Designing an antibody Fv against bacterial acyl carrier protein

The target was bacterial acyl carrier protein: MDRNDVSSTVFECLAAVLEIDASTISESQRFAEDLDADSIALVEFVFDLEEQFRKSAGDFAVNDDDLAELKTVGSVVDYVHAALSK

The starting Fv, numbered sequentially along each chain, was: VH: QVQLLESGGKLVKPGGSLRLSCAASGFTSSFYEEIWIRQAPGKGLEWISYIMDFFFYEIYADSLMGRFTISRDNAKNSLYLQMNSLRTEDTAVYYCARNDITIRRDDEPINYIEHWGQGTLVTVSS VL: DIVMTQSPLSLPVTPGEPASISCRSSQSYRNRYGIDLLEWYLQKPGQSPQLLIYLVSNRFSGVPDRFSGSGSGTDFTLKISRVEAEDAGVYYCMQFLGNQFTFGGGTKVEIK

Structure prediction before any mutation:
Amino acid sequence: MDRNDVSSTVFECLAAVLEIDASTISESQRFAEDLDADSIALVEFVFDLEEQFRKSAGDFAVNDDDLAELKTVGSVVDYVHAALSK
Amino acid sequence: QVQLLESGGKLVKPGGSLRLSCAASGFTSSFYEEIWIRQAPGKGLEWISYIMDFFFYEIYADSLMGRFTISRDNAKNSLYLQMNSLRTEDTAVYYCARNDITIRRDDEPINYIEHWGQGTLVTVSS
Amino acid sequence: DIVMTQSPLSLPVTPGEPASISCRSSQSYRNRYGIDLLEWYLQKPGQSPQLLIYLVSNRFSGVPDRFSGSGSGTDFTLKISRVEAEDAGVYYCMQFLGNQFTFGGGTKVEIK
């Protein structure tokens, strides 16, 4: 999956969880300060990401310890893209 | 055995600074928040701030006006509250607390504050 | 901002009698699952708060069945069917909404 396809899927998952338009999302946004995401929504987002990307890579999973380093939407895109490129 | 232990509460003068610590042990949950809550003498509970162990984010009560900073040291499994420009109304017992966030595919997500420390007393007085 | 209002502020109770505590939220937001993240906490004298009820009506592990929660929207109630001496303390409702933990002002339950 190229990075643009990863970005589109990440944006759609996040938009659905936050009940916003995916077109309002950008990679520079921080989850708390810019998107006003709550902690429950973000856990749901992680589970939705795993579900969506398992369709492309059947063993895809997010390592929970890696999540502490992912502050922006773009960092999540980079993380998923790197994990899929193995 | 899960435990939270606050430390660092003491007497400070108005305008001073103080850092509180909270040592956590026995926790294994992947999704959780760590929370500072305070209680002025004879008063109710007031939420200060929380930090989530994922997505690197912090939320503060509006009343703090940027005077307090929450942080975490994952290597030490410790939560901190840096308090600056202290005022007499900041006199309180400060609790560290933790909620484990649970989402199951066949249940609603839940979020509740299960674990509380004993509290540490901060006194701001001349 | 969200304001949680509790009543009464003070509630003296004869042992064995029922008690009822009201909590009202200034806002009625549910998450996308249609649930209220409303909790009740008890702070006994000289102790840290402890969780009693979560998700409006679910008793936390080890909480006696004389405690029950109910309500929806903006109005919530904690009931104690038969108050015991160990139930003395300050009861707080709390709502997690809008990325904030908002506590009610507390209700002091005293055993007469």

All structures and effects on binding were predicted by computation, not measured.

The first design combined heavy Phe56Tyr with light Phe96Ala. Heavy Phe56, in CDR-H2, lay against target Ala68, Glu69 and Lys71, and light Phe96, in CDR-L3, against target Asp38. Predicted binding was about unchanged, so the start remained the working design. The tyrosine kept target Ala68 while the alanine lost contact, suggesting that the light-chain ring contributed little.

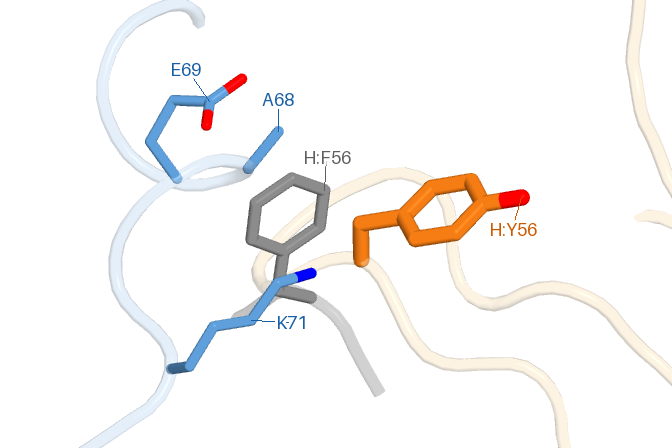
Heavy Phe56Tyr beside target Ala68, Glu69 and Lys71, with the old side chain gray, the new one orange and target residues blue. Here and below, any dashes link polar atoms that lie close in one sampled model; the text follows the consensus of the predictions, so the two can differ.

Heavy Phe31Leu/Phe54Leu changed rings in CDR-H1 and CDR-H2 that together covered target Leu42, Val43, Phe47 and Leu67. The swaps were predicted to be tolerated, but were not kept. Both leucines stayed on this hydrophobic patch, which apparently accepted aliphatic as well as aromatic partners.

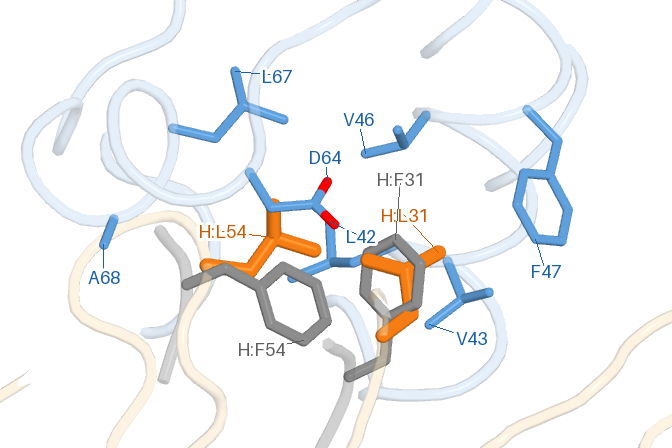
Heavy Phe31Leu/Phe54Leu among target Leu42, Val43, Val46, Phe47 and Leu67.

Next came heavy Ser30Tyr/Glu33Asp/Phe55Pro. Heavy Ser30 and Glu33 had hydrogen-bonded to target Asp64 and Ser39, respectively. Heavy Phe55 had nestled among target Phe31, Leu42, Phe45, Val46, Leu67, Leu70 and Val76, its backbone bonded to that of Leu67. The design underperformed in silico and could not be placed reliably on the target. Proline can neither fill such a pocket nor donate a backbone hydrogen bond, a plausible cause, although the other swaps may have contributed.

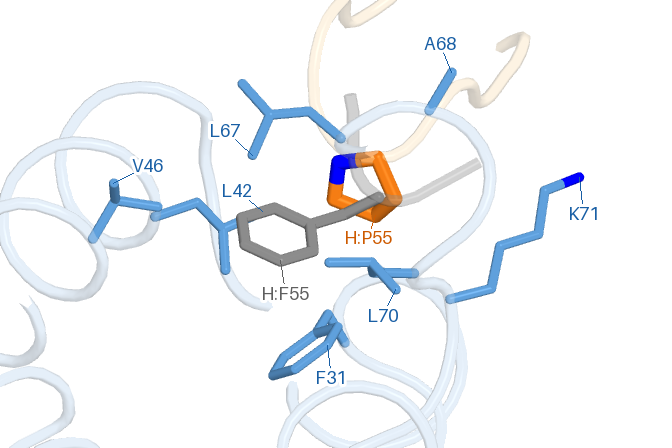
Heavy Phe55Pro with target Phe31, Leu42, Val46, Leu67 and Leu70.

Heavy Phe56Leu/Asn111Ile replaced the ring beside target Ala68, Glu69 and Lys71 and a CDR-H3 residue resting on target Ile40. The modelled interface was about as good as before, and the working design stood. The leucine held only target Ala68 and the isoleucine grazed target Ser39, so neither original side chain seemed essential.

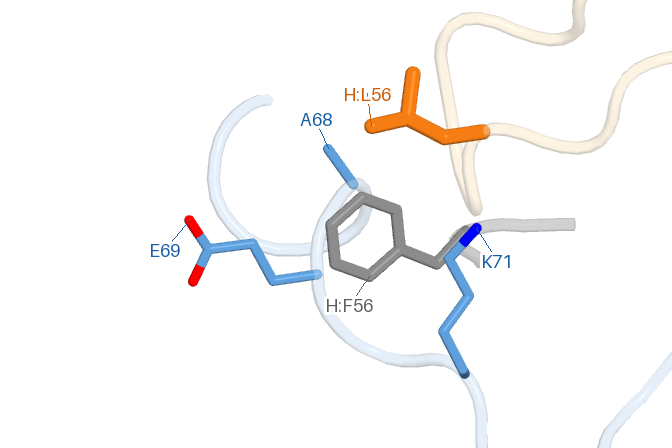
Heavy Phe56Leu near target Ala68, Glu69 and Lys71.

Heavy Phe55Glu/Pro109Leu altered the pocket-filling ring and a CDR-H3 proline touching target Ile40. This was a poorer predicted binder, with no dependable binding arrangement. Burying a carboxylate among hydrophobic residues is costly, which made the glutamate the likelier cause, though it was not tested alone.

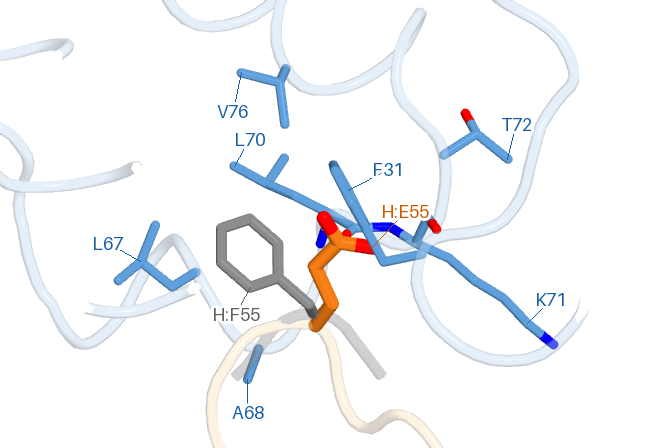
Heavy Phe55Glu laid onto the earlier design's pose, with target Phe31, Leu67, Leu70 and Val76.

In light Asp36Ser/Leu37Gln/Gln100Arg, only Leu37 of CDR-L1 had a steady partner, target Ile40. The combination was predicted to strengthen binding and became the working design. The new glutamine merely brushed Ile40, and the serine and arginine made no lasting contact. The contacts did not explain the gain.

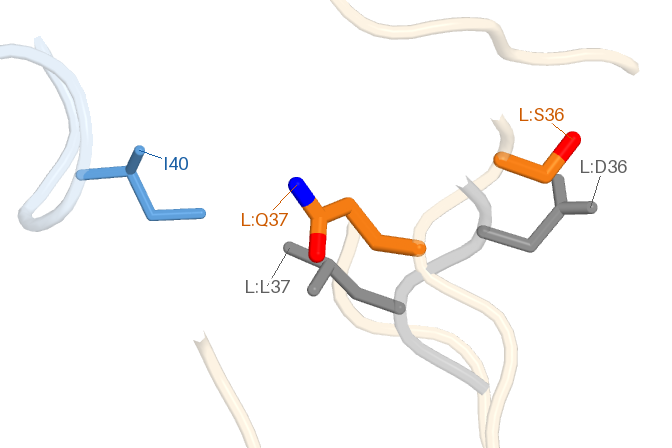
Light Asp36Ser/Leu37Gln with target Ile40.

Heavy Tyr57Ile/Ile103Arg followed. The CDR-H2 tyrosine had leaned on target Ala32 and Leu42 and hydrogen-bonded to target Glu33 and the Ala32 backbone, while the CDR-H3 isoleucine by now had no steady partner. The design outperformed its parent in silico and was carried forward. Heavy Ile57 kept the packing without the hydrogen bonds, and heavy Arg103 made no stable contact. Added positive charge may have suited this acidic target, but the contacts offered no clear reason.

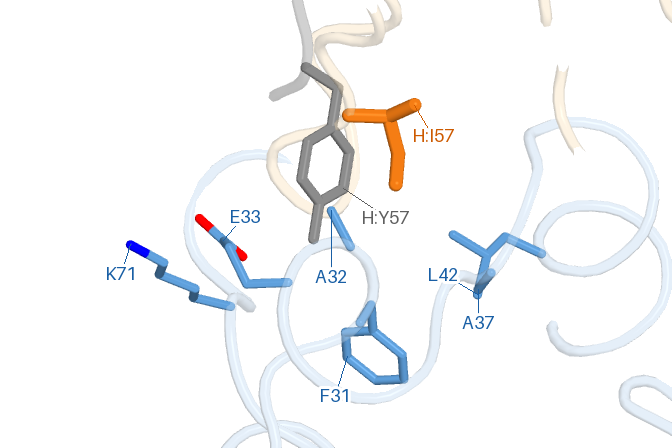
Heavy Tyr57Ile beside target Ala32, Glu33 and Leu42.

Heavy Phe56Gly/Asn111Ala removed a ring lying along target residues Ala68 to Lys71 and shortened the side chain on target Ile40. Predicted binding held level, and the swaps were set aside. The alanine scarcely reached Ile40, while the glycine backbone hydrogen-bonded to target Ala68 and Lys71, perhaps offsetting the lost packing.

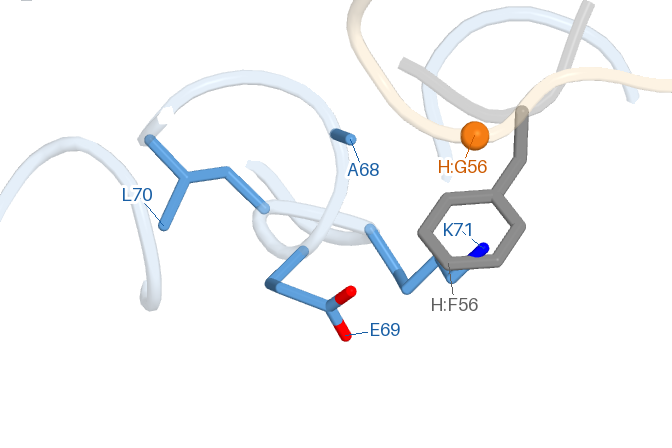
Heavy Phe56Gly with target Ala68, Glu69, Leu70 and Lys71.

Heavy Phe56Gly/Arg105Asp/Asn111Ala repeated those swaps with a charge reversal in CDR-H3. The arginine had touched target Phe47, formed salt bridges with target Glu50 and Asp64, and bonded to the target Val62 backbone. This too was predicted to be tolerated, leaving the working design unchanged. The aspartate found no steady partner, so the arginine's contacts seemed worth little, as is common for exposed salt bridges.

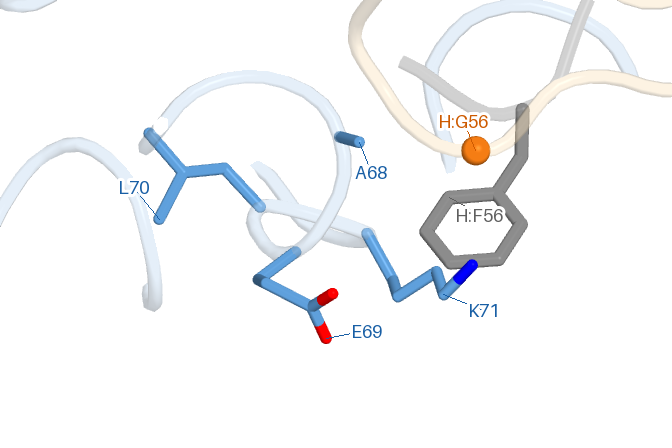
Heavy Phe56Gly alongside target residues Ala68 to Lys71.

Heavy Arg105Tyr/Asn111Trp put aromatic rings in place of that arginine and the asparagine on target Ile40. The modelled interface deteriorated sharply. The tyrosine made no steady contact, the tryptophan lay on Ile40, and heavy Pro109 lost target Val43 and Glu44. Since smaller replacements had been tolerated at both positions, the bulk of one or both rings probably disturbed the loop.

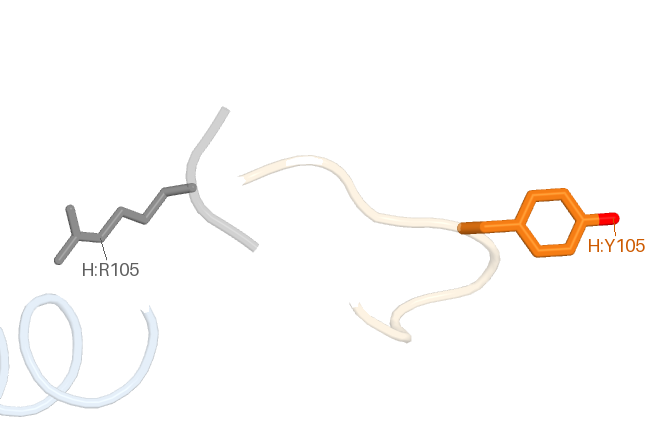
Heavy Arg105Tyr, with the old binder laid onto the new pose and no target residue close enough to draw.

Heavy Met52Thr/Pro109Leu changed a CDR-H2 methionine touching target Ser39 and Leu42 and the proline on target Ile40, Val43 and Glu44. The pair was predicted to be advantageous and entered the working design. The threonine only skimmed Ser39, whereas the leucine kept the proline's partners and also reached target Phe47. Fuller coverage of that helix was a likely reason, although neither swap was isolated.

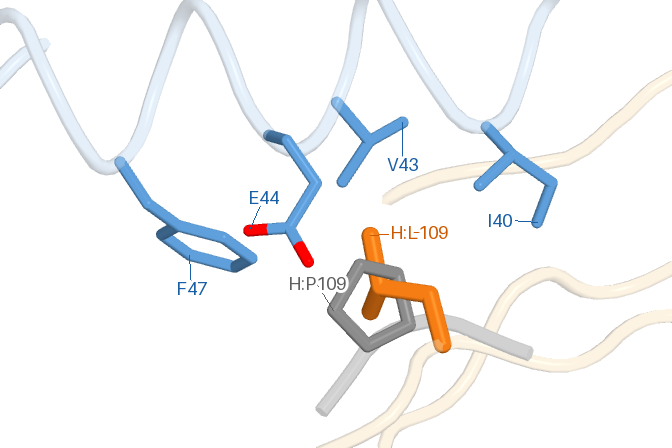
Heavy Pro109Leu with target Ile40, Val43, Glu44 and Phe47.

Heavy Thr102Tyr was paired with light Tyr33Gln. The threonine had no regular contact, while the CDR-L1 tyrosine rested on target Ile40 and hydrogen-bonded to target Glu44. The swaps were predicted to weaken binding. The glutamine preserved the hydrogen bond, but neither it nor light Arg32 now covered Ile40, and heavy Tyr102 gained no partner. The lost nonpolar contact may have been responsible.

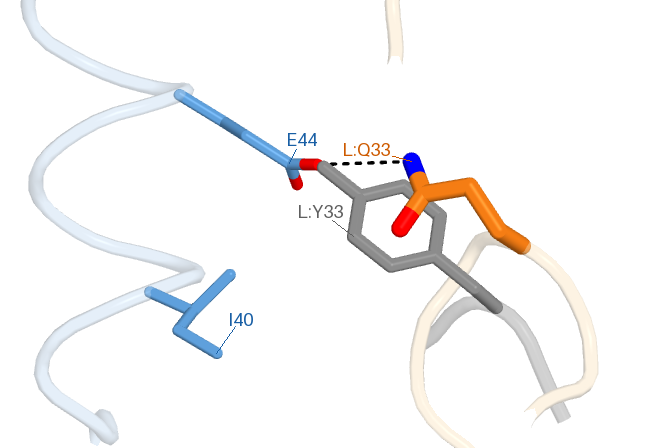
Light Tyr33Gln beside target Ile40 and Glu44.

Heavy Asp53Asn/Leu109Thr altered an aspartate at the fringe of target Asp64, Leu67 and Ala68, and the leucine spanning target Ile40, Val43, Glu44 and Phe47. The design underperformed in silico. The asparagine remained peripheral, and the threonine gained a hydrogen bond to Glu44 but lost Phe47. A short polar side chain was probably a poor substitute on this largely hydrophobic surface.

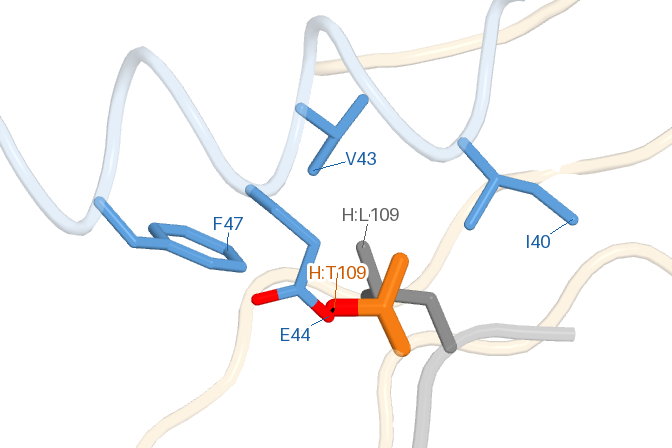
Heavy Leu109Thr near target Ile40, Val43, Glu44 and Phe47.

Heavy Leu109Val shortened the same leucine, while light Asn99Lys replaced a CDR-L3 residue bonded to the target Ala37 backbone. The result was a poorer predicted binder. The valine retained the leucine's partners and the lysine formed a salt bridge with target Asp36, but light Arg32 and Tyr33 slipped off target Ile40, and light Tyr29 lost its bond to target Asp38. Either swap might have unsettled CDR-L1.

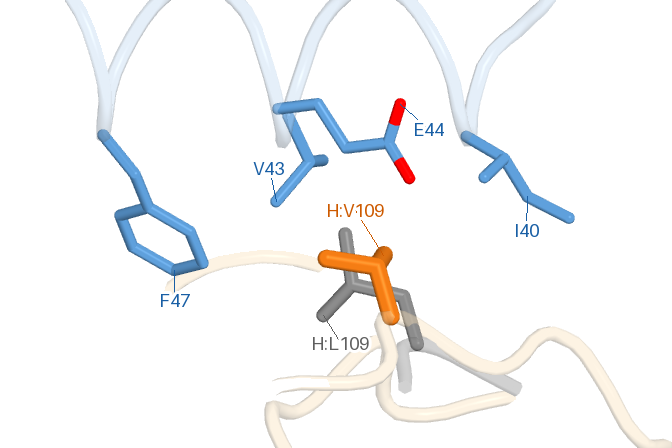
Heavy Leu109Val against target Ile40, Val43, Glu44 and Phe47.

Heavy Phe56Gly/Asp107Gly removed a ring resting on target Lys71 and a CDR-H3 carboxylate just within reach of target Glu44. The modelled interface improved, and both swaps were kept. Heavy Gly56 maintained the existing backbone bond to target Ala68, and heavy Gly107 stayed near Glu44. Because Phe56Gly had brought no gain in earlier combinations, relief of charge repulsion or added CDR-H3 flexibility was a plausible, unproven explanation.

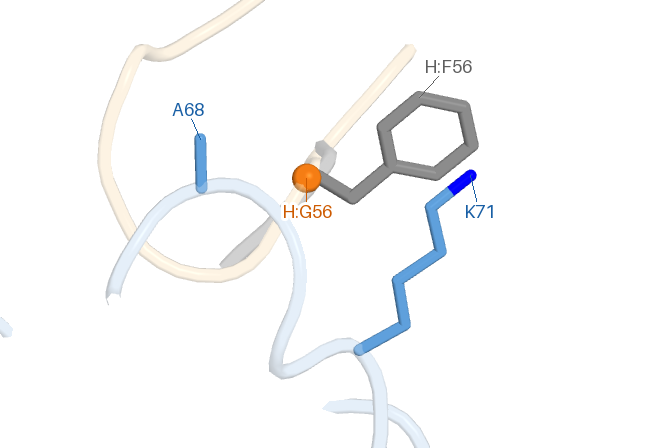
Heavy Phe56Gly with target Ala68 and Lys71.

Heavy Phe54His/Glu58Asp changed the ring set among target Ser39, Leu42, Val43 and Leu67 and a glutamate in glancing contact with target Glu33 and Lys71. It was predicted to be severely damaging. The histidine bonded to the Ser39 backbone but lost Leu42, and the aspartate sat close to the like-charged target Glu33. As leucine had been tolerated at heavy position 54, polarity there, charge repulsion, or both probably accounted for the loss.

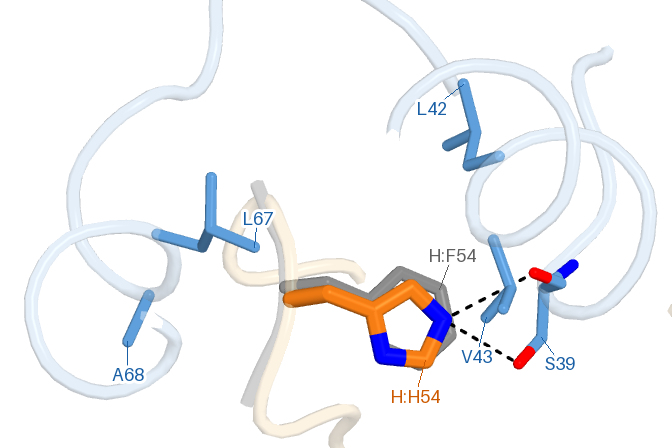
Heavy Phe54His among target Ser39, Leu42, Val43 and Leu67.

The best design overall, a far better predicted binder than the start, carried heavy Met52Thr/Phe56Gly/Tyr57Ile/Ile103Arg/Asp107Gly/Pro109Leu and light Asp36Ser/Leu37Gln/Gln100Arg. In its confidently modelled interface, heavy Arg103 formed a salt bridge with target Glu44 and lay on target Phe47, which heavy Leu109 no longer covered.

Its sequence was: VH: QVQLLESGGKLVKPGGSLRLSCAASGFTSSFYEEIWIRQAPGKGLEWISYITDFFGIEIYADSLMGRFTISRDNAKNSLYLQMNSLRTEDTAVYYCARNDITRRRDGELINYIEHWGQGTLVTVSS VL: DIVMTQSPLSLPVTPGEPASISCRSSQSYRNRYGISQLEWYLQKPGQSPQLLIYLVSNRFSGVPDRFSGSGSGTDFTLKISRVEAEDAGVYYCMQFLGNRFTFGGGTKVEIK

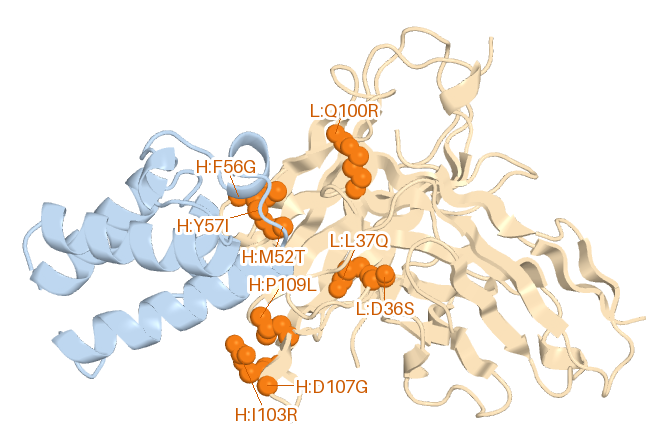
The whole final complex, with the target pale blue, the binder pale orange and side chains that differ from the start as orange spheres.

Against this target, the predictions favored a hydrophobic center: phenylalanine at heavy 55 in the pocket lined by target Phe31, Leu42, Val46 and Leu67, flanked by phenylalanine or leucine at heavy 31 and 54. They also favored covering target Ile40 with heavy Leu109 and light Tyr33. Around that center, the preferred design met target Glu44 with light Arg32 and heavy Arg103, and hydrogen-bonded through heavy Ser30, heavy Glu33 and light Asn99. Heavy 56 needed no side chain, and the salt bridges of heavy Arg105 appeared dispensable. With the caution that swaps were always made in groups, the predictions argued against proline or charge at heavy 55, a polar ring at heavy 54, short branched residues at heavy 109, paired bulky aromatics at heavy 105 and 111, and acidic side chains close to the target's own carboxylates.